Scientist: The target is a cyclic nucleotide-binding domain-containing protein from a Xanthomonadales bacterium: MPYAPIDILKFLDGSHGFVRYSKGKEIFREGEPGDRMFVIVEGEVRLSINGQQLAVEYPGGIVGEMSLIEQADRSATASALTNCVLAPLDLAGFKNLVAREPQFAIQVMQVLSRRLRMANEVLNLY

The starting antibody Fv is: VH: QVQLQQPGAEVVKPGASVRLSCKASGYIFTYYVMNWVKQRPGQGLEWIGNIYPGKSYTNHNEKFKSKATLTADTSSSTAYMQLSSLTSDDSAVYYCARDLYGQLVFEYWGQGTTLTVSS VL: DVQMTQSPASLSVSVGETVTITCRASENIDNFLAWYQQKQGKSPQLLVYAASKLEAGVPSRFSGSGSGTQYSLKINSLQSEDFGSYYCQHVYDYPFTFGSGTKLEIK

Folding the sequences together gives this model.
Amino acid sequence: MPYAPIDILKFLDGSHGFVRYSKGKEIFREGEPGDRMFVIVEGEVRLSINGQQLAVEYPGGIVGEMSLIEQADRSATASALTNCVLAPLDLAGFKNLVAREPQFAIQVMQVLSRRLRMANEVLNLY
Amino acid sequence: QVQLQQPGAEVVKPGASVRLSCKASGYIFTYYVMNWVKQRPGQGLEWIGNIYPGKSYTNHNEKFKSKATLTADTSSSTAYMQLSSLTSDDSAVYYCARDLYGQLVFEYWGQGTTLTVSS
Amino acid sequence: DVQMTQSPASLSVSVGETVTITCRASENIDNFLAWYQQKQGKSPQLLVYAASKLEAGVPSRFSGSGSGTQYSLKINSLQSEDFGSYYCQHVYDYPFTFGSGTKLEIK
């Protein structure tokens, strides 16, 4: 499919474990320790490095996955562009969800593949 | 190449509704944000709102929240804006504009539709 | 809402001159600012994003600068095709407001 609908969201437990961020709040900061990713349930999240915007993620998107996957400090700052509802997922939760629903892993990879294709498209426009 | 095709003109009566179209080609429609902008004759630009077409997720300038409804049809790669309860203040050129990925600024613009609200 | 105060409103200049157009935001917008050119009867075209990055195909005589609340667009060695209207816009927070515009005319 050329796009992923809100399929990632259907693998999450309803509202249990959801966290809310008001518009303008920082979700995490570049250089901080991080042990979880977030799936965006509602709202939009801005990603930046050194004050330079990298991307805006919307419902069904993910942020913070690099810290989770690489077990490293946050590589970017995430802030709420709008009021947001996020679903946190630590490594154990990620592994458990993949074990129950392997399609979840495919959809995470599809989001990342889309980002890579769009980054390559910008670089190749010359 | 990226193209955003809009009809050139629409003439409508006060109190009616109109649905303006923006047909996209040359890119993957669901990968980008579509914005709508109003420009009255001899005036500046006003941002109306945007839509993420794959999710039908929208944001509006509060000024236009009750006036404009944003939708998209992913099968035809077409974004729509419906304007309701039209008055002479709604007479303007309306642009659709696609963002520069990840930056929210408007990289590609349609040619605009000139809306005339006239009795 | 973030307000954008753009100046001057109009400017009459000759080909070959250097022009500076400014925008002031009512609050810090962290370089989330674009500049657009609109020739009469045409749709706007992106010139600069992220305050200082040139869009592909834009001549190097255009440059953007600034930070915080103060931003500028500079046009060195003005060409005949540069006449038209110029708008700044922030994309820091919703709504994404534009400056009122600067009309650049041949002297």

Where does it sit?

Colleague: Across a strand surface including Arg46, Gln53 and Val56, loop residues such as Glu44 and Tyr58, and a helix bearing Arg114 and Met118. Antibody residues carry HC or LC, for heavy or light chain, numbered sequentially along each; unprefixed residues are the target's. All structures and binding effects here are computed, not measured.

Scientist: Is binding better after HC p.Gly102Ile, or not?

Colleague: Not. It's predicted to be far worse. HC Gly102, in CDR-H3, hydrogen-bonds to Gln53 through its backbone, and the mutant has no reliable docked structure. A branched side chain may not fit so close to the strand.

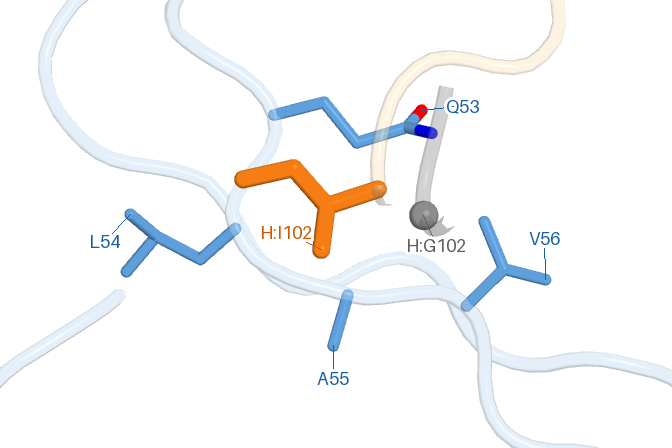
HC p.Gly102Ile near Gln53 and Val56, with the old side chain gray, the new one orange and target residues blue. These views use one predicted model apiece and draw its polar contacts as dashes; some don't hold up in repeat predictions, and the text doesn't count them.

Scientist: Give me a call on LC p.Phe32Leu: keep, cut, or indifferent?

Colleague: Keep; predicted binding improves, so this becomes the working design. In CDR-L1, LC Phe32 rests against Arg46 and Gln53, while leucine holds only Gln53 in this model. A smaller hydrophobic group may fit more comfortably, though the contacts show no obvious gain.

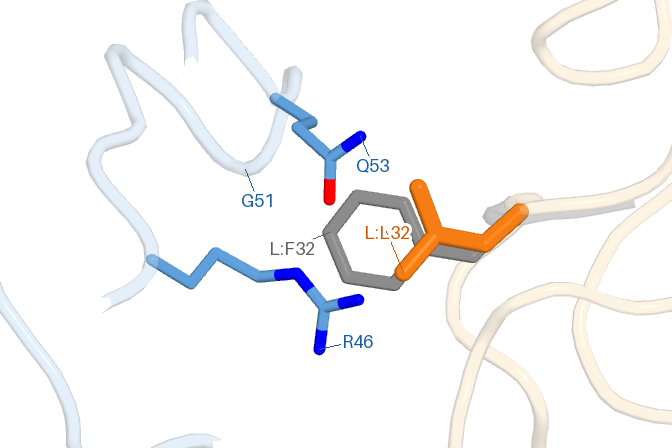
LC p.Phe32Leu beside Arg46 and Gln53.

Scientist: What happens to binding with HC p.Tyr52Phe?

Colleague: It's expected to stay put. HC Tyr52, in CDR-H2, hydrogen-bonds to Glu44 and lies against it and Tyr58. Phenylalanine, lacking the hydroxyl, keeps only Tyr58. But HC Tyr57 now bonds to Glu44 and HC Val33 meets Tyr58, which may compensate. The tyrosine stays.

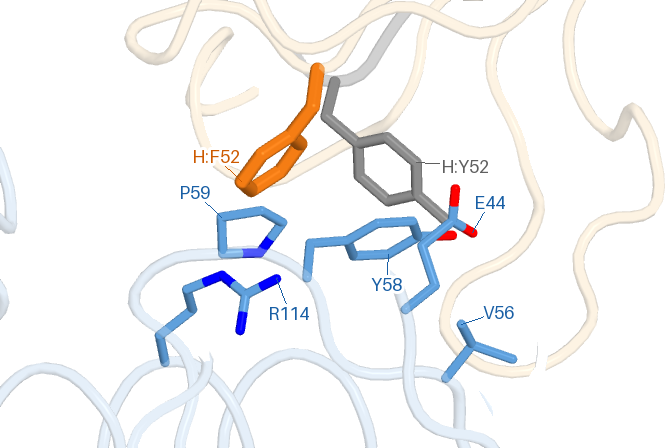
HC p.Tyr52Phe with Glu44 and Tyr58.

Scientist: Is the HC p.Leu104Met mutant a stronger or weaker binder than the working design?

Colleague: Neither; it's modelled as about on par. Both side chains cover Val56 from CDR-H3, so either hydrophobic shape seems adequate. HC Tyr32 loses touch with Met118, and we retain leucine.

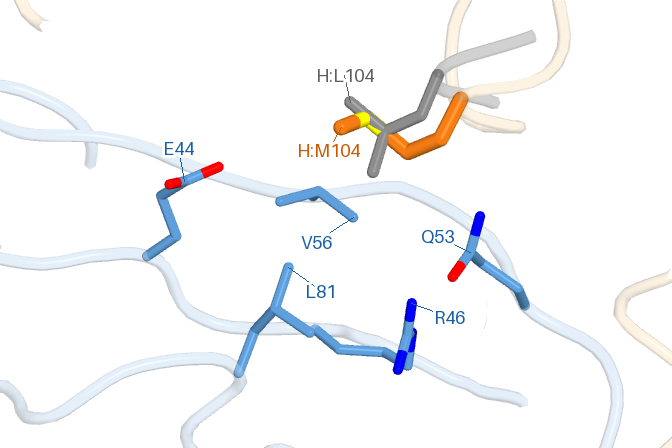
HC p.Leu104Met near Val56 and Arg46.

Scientist: In what direction, if any, would HC p.Tyr52Asp move binding?

Colleague: Downward, by prediction. Aspartate gives up the Glu44 contacts and only grazes Tyr58, although HC Val33 reaches that ring. Since phenylalanine is tolerated, I suspect lost bulk and a negative charge near Glu44, more than the missing hydroxyl.

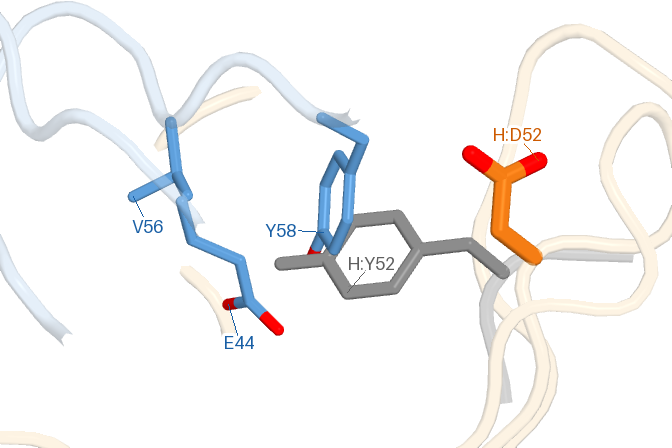
HC p.Tyr52Asp with Glu44, Val56 and Tyr58.

Scientist: Is binding better after LC p.Glu55Ala?

Colleague: Better, yes, in the prediction, and it joins the working design. Neither residue at this CDR-L2 position makes lasting contact with the target. HC Ile28 newly settles against Tyr3, but the contacts don't explain how removing that charge helps.

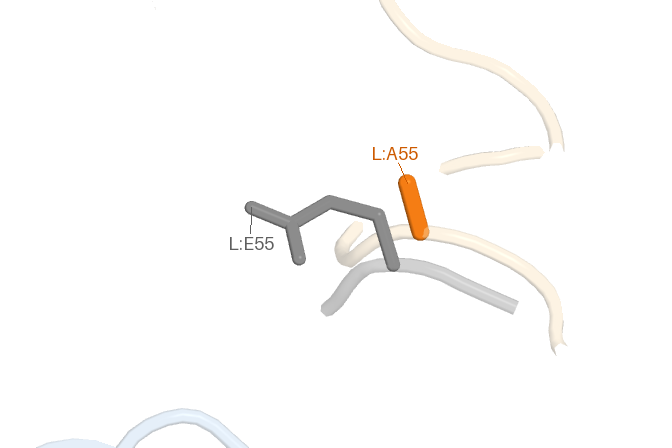
LC p.Glu55Ala, with no target residue close enough to draw.

Scientist: Keep, cut, or indifferent on HC p.Tyr32Arg?

Colleague: Indifferent; computed binding is flat. In the working design, this CDR-H1 tyrosine leans on Met118 and hydrogen-bonds to Glu121. Arginine keeps the Met118 contact and forms a salt bridge with Glu121, apparently an even trade. We leave tyrosine there.

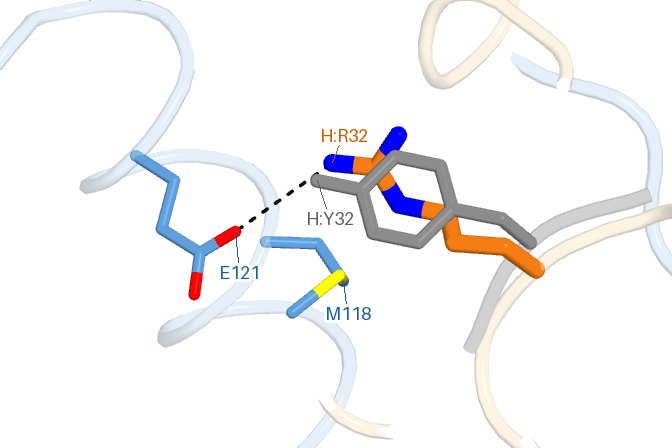
HC p.Tyr32Arg facing Met118 and Glu121.

Scientist: What happens to binding in the LC p.Leu32Ser/p.Tyr92Gly mutant?

Colleague: It's predicted to drop sharply. LC Leu32 touches both Arg46 and Gln53 in the current model; serine holds neither. In CDR-L3, LC Gly92 preserves the backbone bond to Arg46, but LC Val91 loses its own, and LC Asp93 no longer rests on Lys23. Shrinking both side chains may loosen this patch, though I can't divide the blame.

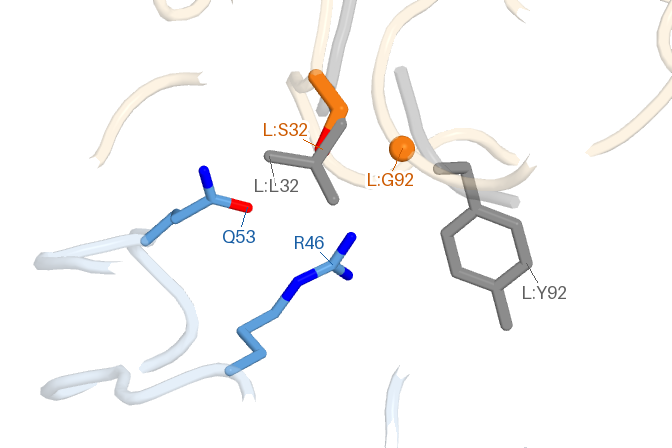
LC p.Leu32Ser/p.Tyr92Gly around Arg46 and Gln53.

Scientist: Is LC p.Leu32Ser/p.Tyr94Arg stronger or weaker than the working design?

Colleague: Much weaker, the prediction says, with no trustworthy placement on the target. LC Tyr94 normally hydrogen-bonds to Glu44 and nestles against it, Leu81 and Thr82. Arginine could in principle pair with Glu44, but lacks that ring. The serine appears in both double mutants and is a suspect, though neither isolates it.

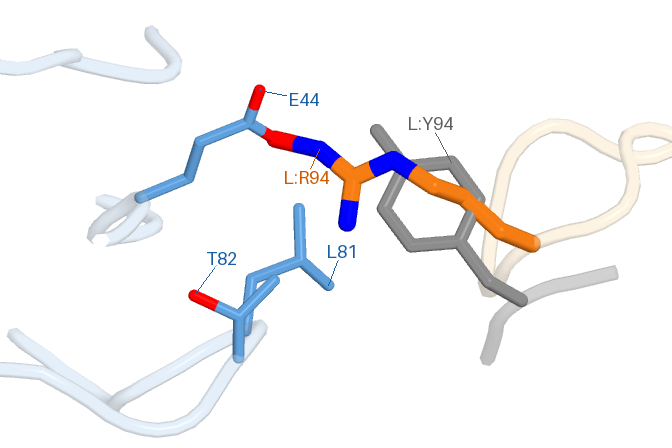
LC p.Tyr94Arg near Glu44, Leu81 and Thr82.

Scientist: Which way, if any, would HC p.Ile28Arg/p.Gly102Val move binding?

Colleague: Steeply downward, as modelled. HC Arg28 gives up isoleucine's contact with Tyr3. HC Val102 keeps the backbone bond to Gln53 and adds contact with Leu54 and Ala55, while HC Tyr31 comes off Met118. Crowding at HC position 102 would fit the isoleucine result there, but the arginine may contribute too.

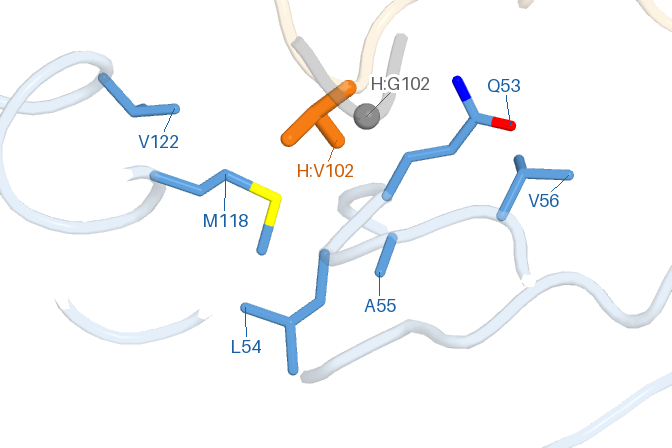
HC p.Gly102Val beside Gln53, Leu54 and Ala55.

Scientist: Is binding better after HC p.Tyr101Lys, or not?

Colleague: Not better; it's predicted to be about unchanged. This CDR-H3 tyrosine spans Met118 and Val122 on the helix. Lysine keeps only Val122, presumably through its hydrocarbon stem, and HC Ile28 leaves Tyr3. The ring seems dispensable, but we have no reason to replace it.

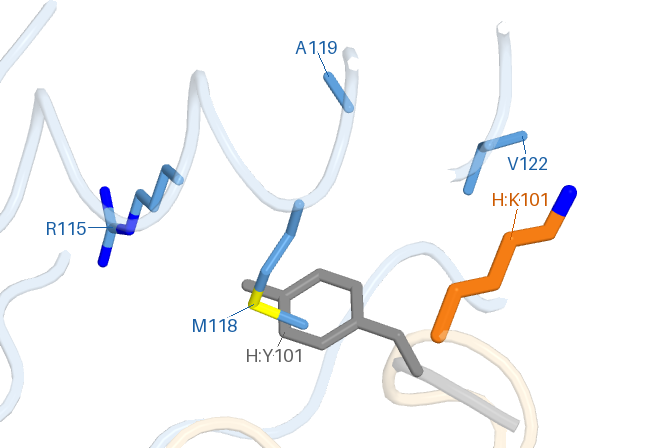
HC p.Tyr101Lys alongside Met118 and Val122.

Scientist: Your call on HC p.Tyr52Met?

Colleague: Indifferent; expected binding is level, so tyrosine remains. Methionine keeps Tyr58 and drops Glu44, while HC Tyr57 again bonds to Glu44 and HC Val33 meets Tyr58. HC Lys55 trades Tyr58 for a bond to the Pro59 backbone, and packing by LC Leu32 on Arg46 and LC Asp93 on Lys23 lapses. With the phenylalanine and aspartate results, this suggests a sizeable uncharged side chain suffices.

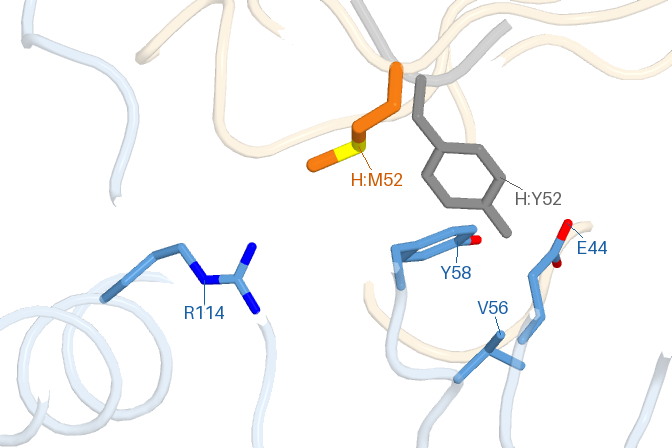
HC p.Tyr52Met with Glu44 and Tyr58.

Scientist: What happens to binding with HC p.Tyr57Thr?

Colleague: It likely falls a long way, according to the model. This CDR-H2 ring lies over Gly43, Glu44 and Pro59, whereas threonine just brushes Pro59. HC Tyr52 also loses Glu44 and HC Lys55 loses Tyr58, although HC Val33 picks up the latter. I infer that the ring both covers the target's loops and steadies its neighbors.

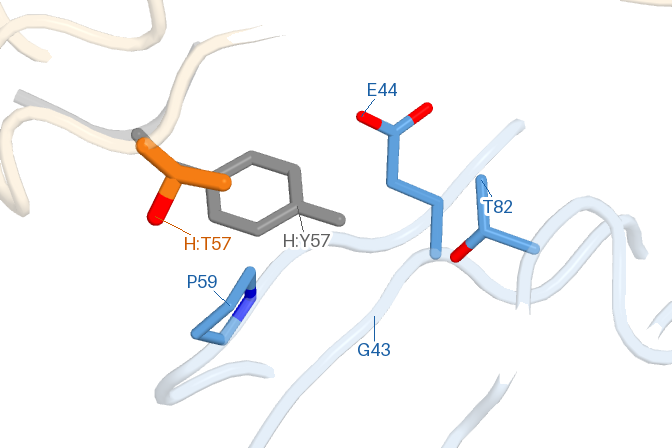
HC p.Tyr57Thr over Gly43, Glu44 and Pro59.

Scientist: Is HC p.Tyr31Asp/p.Lys55Arg a stronger or weaker binder?

Colleague: Stronger, by prediction, and both mutations enter the working design. In CDR-H1, HC Asp31 keeps tyrosine's contacts with Arg114 and Met118, adding salt bridges to Arg114 and Arg117. In CDR-H2, HC Arg55 keeps lysine's Tyr58 contact and bond to the Ile6 backbone, adding a bond to the Pro59 backbone and a salt bridge with Asp7. Matching the local charges plausibly helps, but neither mutation can take the credit alone.

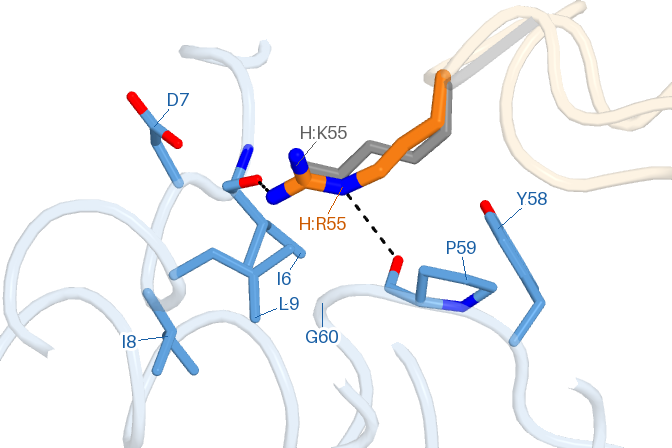
HC p.Lys55Arg among Ile6, Asp7, Tyr58 and Pro59.

Scientist: In what direction would HC p.Thr30Met move binding?

Colleague: No direction; computed binding holds steady. HC Thr30 only skims Tyr58, and methionine skims it and Tyr3. This edge of CDR-H1 seems too loosely engaged for extra length to matter, so threonine stays.

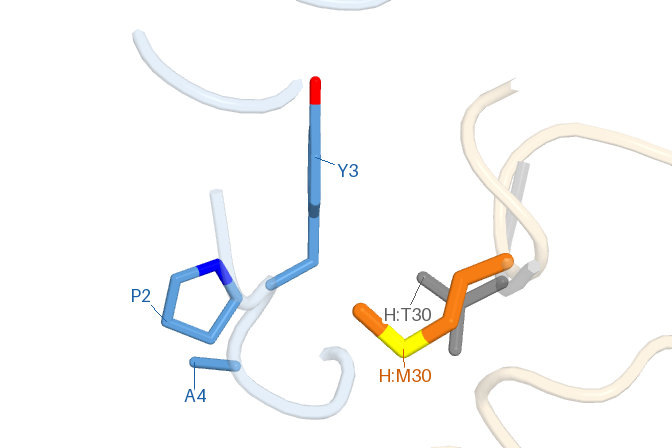
HC p.Thr30Met near Pro2, Tyr3 and Ala4.

Scientist: Is binding better after HC p.Asp31Tyr/p.Arg55Ile?

Colleague: Not better; it's predicted to be much the same, so the working design stands. The salt bridges at both positions go, as do arginine's bonds to the target backbone. Instead, HC Tyr31 lies against Arg114, Arg117 and Met118, and HC Ile55 against Tyr58 and Pro59. Packing can apparently stand in for charge pairing here.

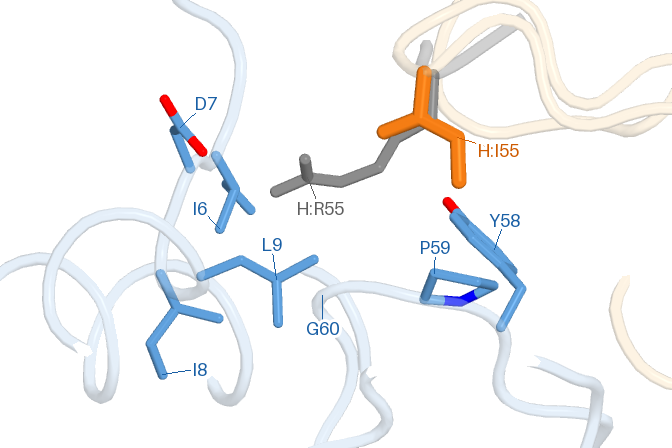
HC p.Arg55Ile near Asp7, Tyr58 and Pro59.

Scientist: Which design comes out best overall?

Colleague: The one with HC p.Tyr31Asp/p.Lys55Arg and LC p.Phe32Leu/p.Glu55Ala. It's predicted to bind far better than the start, with a confidently modelled interface: VH: QVQLQQPGAEVVKPGASVRLSCKASGYIFTDYVMNWVKQRPGQGLEWIGNIYPGRSYTNHNEKFKSKATLTADTSSSTAYMQLSSLTSDDSAVYYCARDLYGQLVFEYWGQGTTLTVSS VL: DVQMTQSPASLSVSVGETVTITCRASENIDNLLAWYQQKQGKSPQLLVYAASKLAAGVPSRFSGSGSGTQYSLKINSLQSEDFGSYYCQHVYDYPFTFGSGTKLEIK

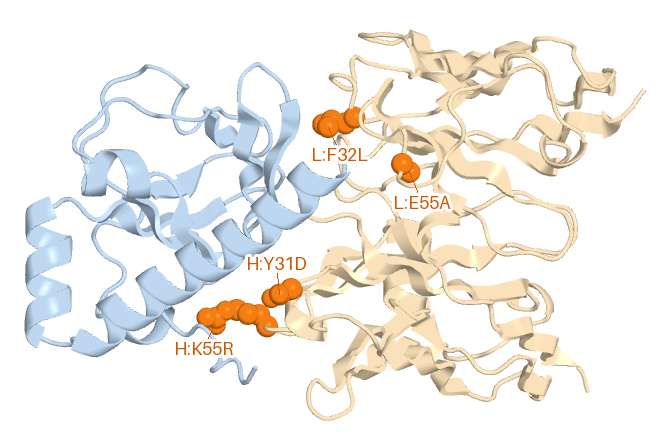
The final complex, with the target pale blue, the binder pale orange and side chains that differ from the start as orange spheres.

Scientist: So what does this target want from a binder?

Colleague: The predictions favor glycine at HC 102, with the backbone there and at HC Gln103 bonding to Gln53, and a broad ring at HC 57 over Gly43, Glu44 and Pro59. HC 52 suits a large uncharged residue against Tyr58, and HC 104 leucine or methionine on Val56. They prefer leucine to phenylalanine at LC 32, and alanine to glutamate at LC 55 for unclear reasons. Arg46 takes backbone bonds from CDR-L3, where LC Tyr92 and LC Tyr94 look worth retaining, though neither is changed alone.

HC Asp31 with HC Arg55 matches the charges on the helix and Asp7, but tyrosine with isoleucine does about as well. HC 30, HC 32 and HC 101 each tolerate the substitution tried. The predictions argue against branched side chains at HC 102, aspartate at HC 52, a small residue at HC 57 and, less certainly, serine at LC 32.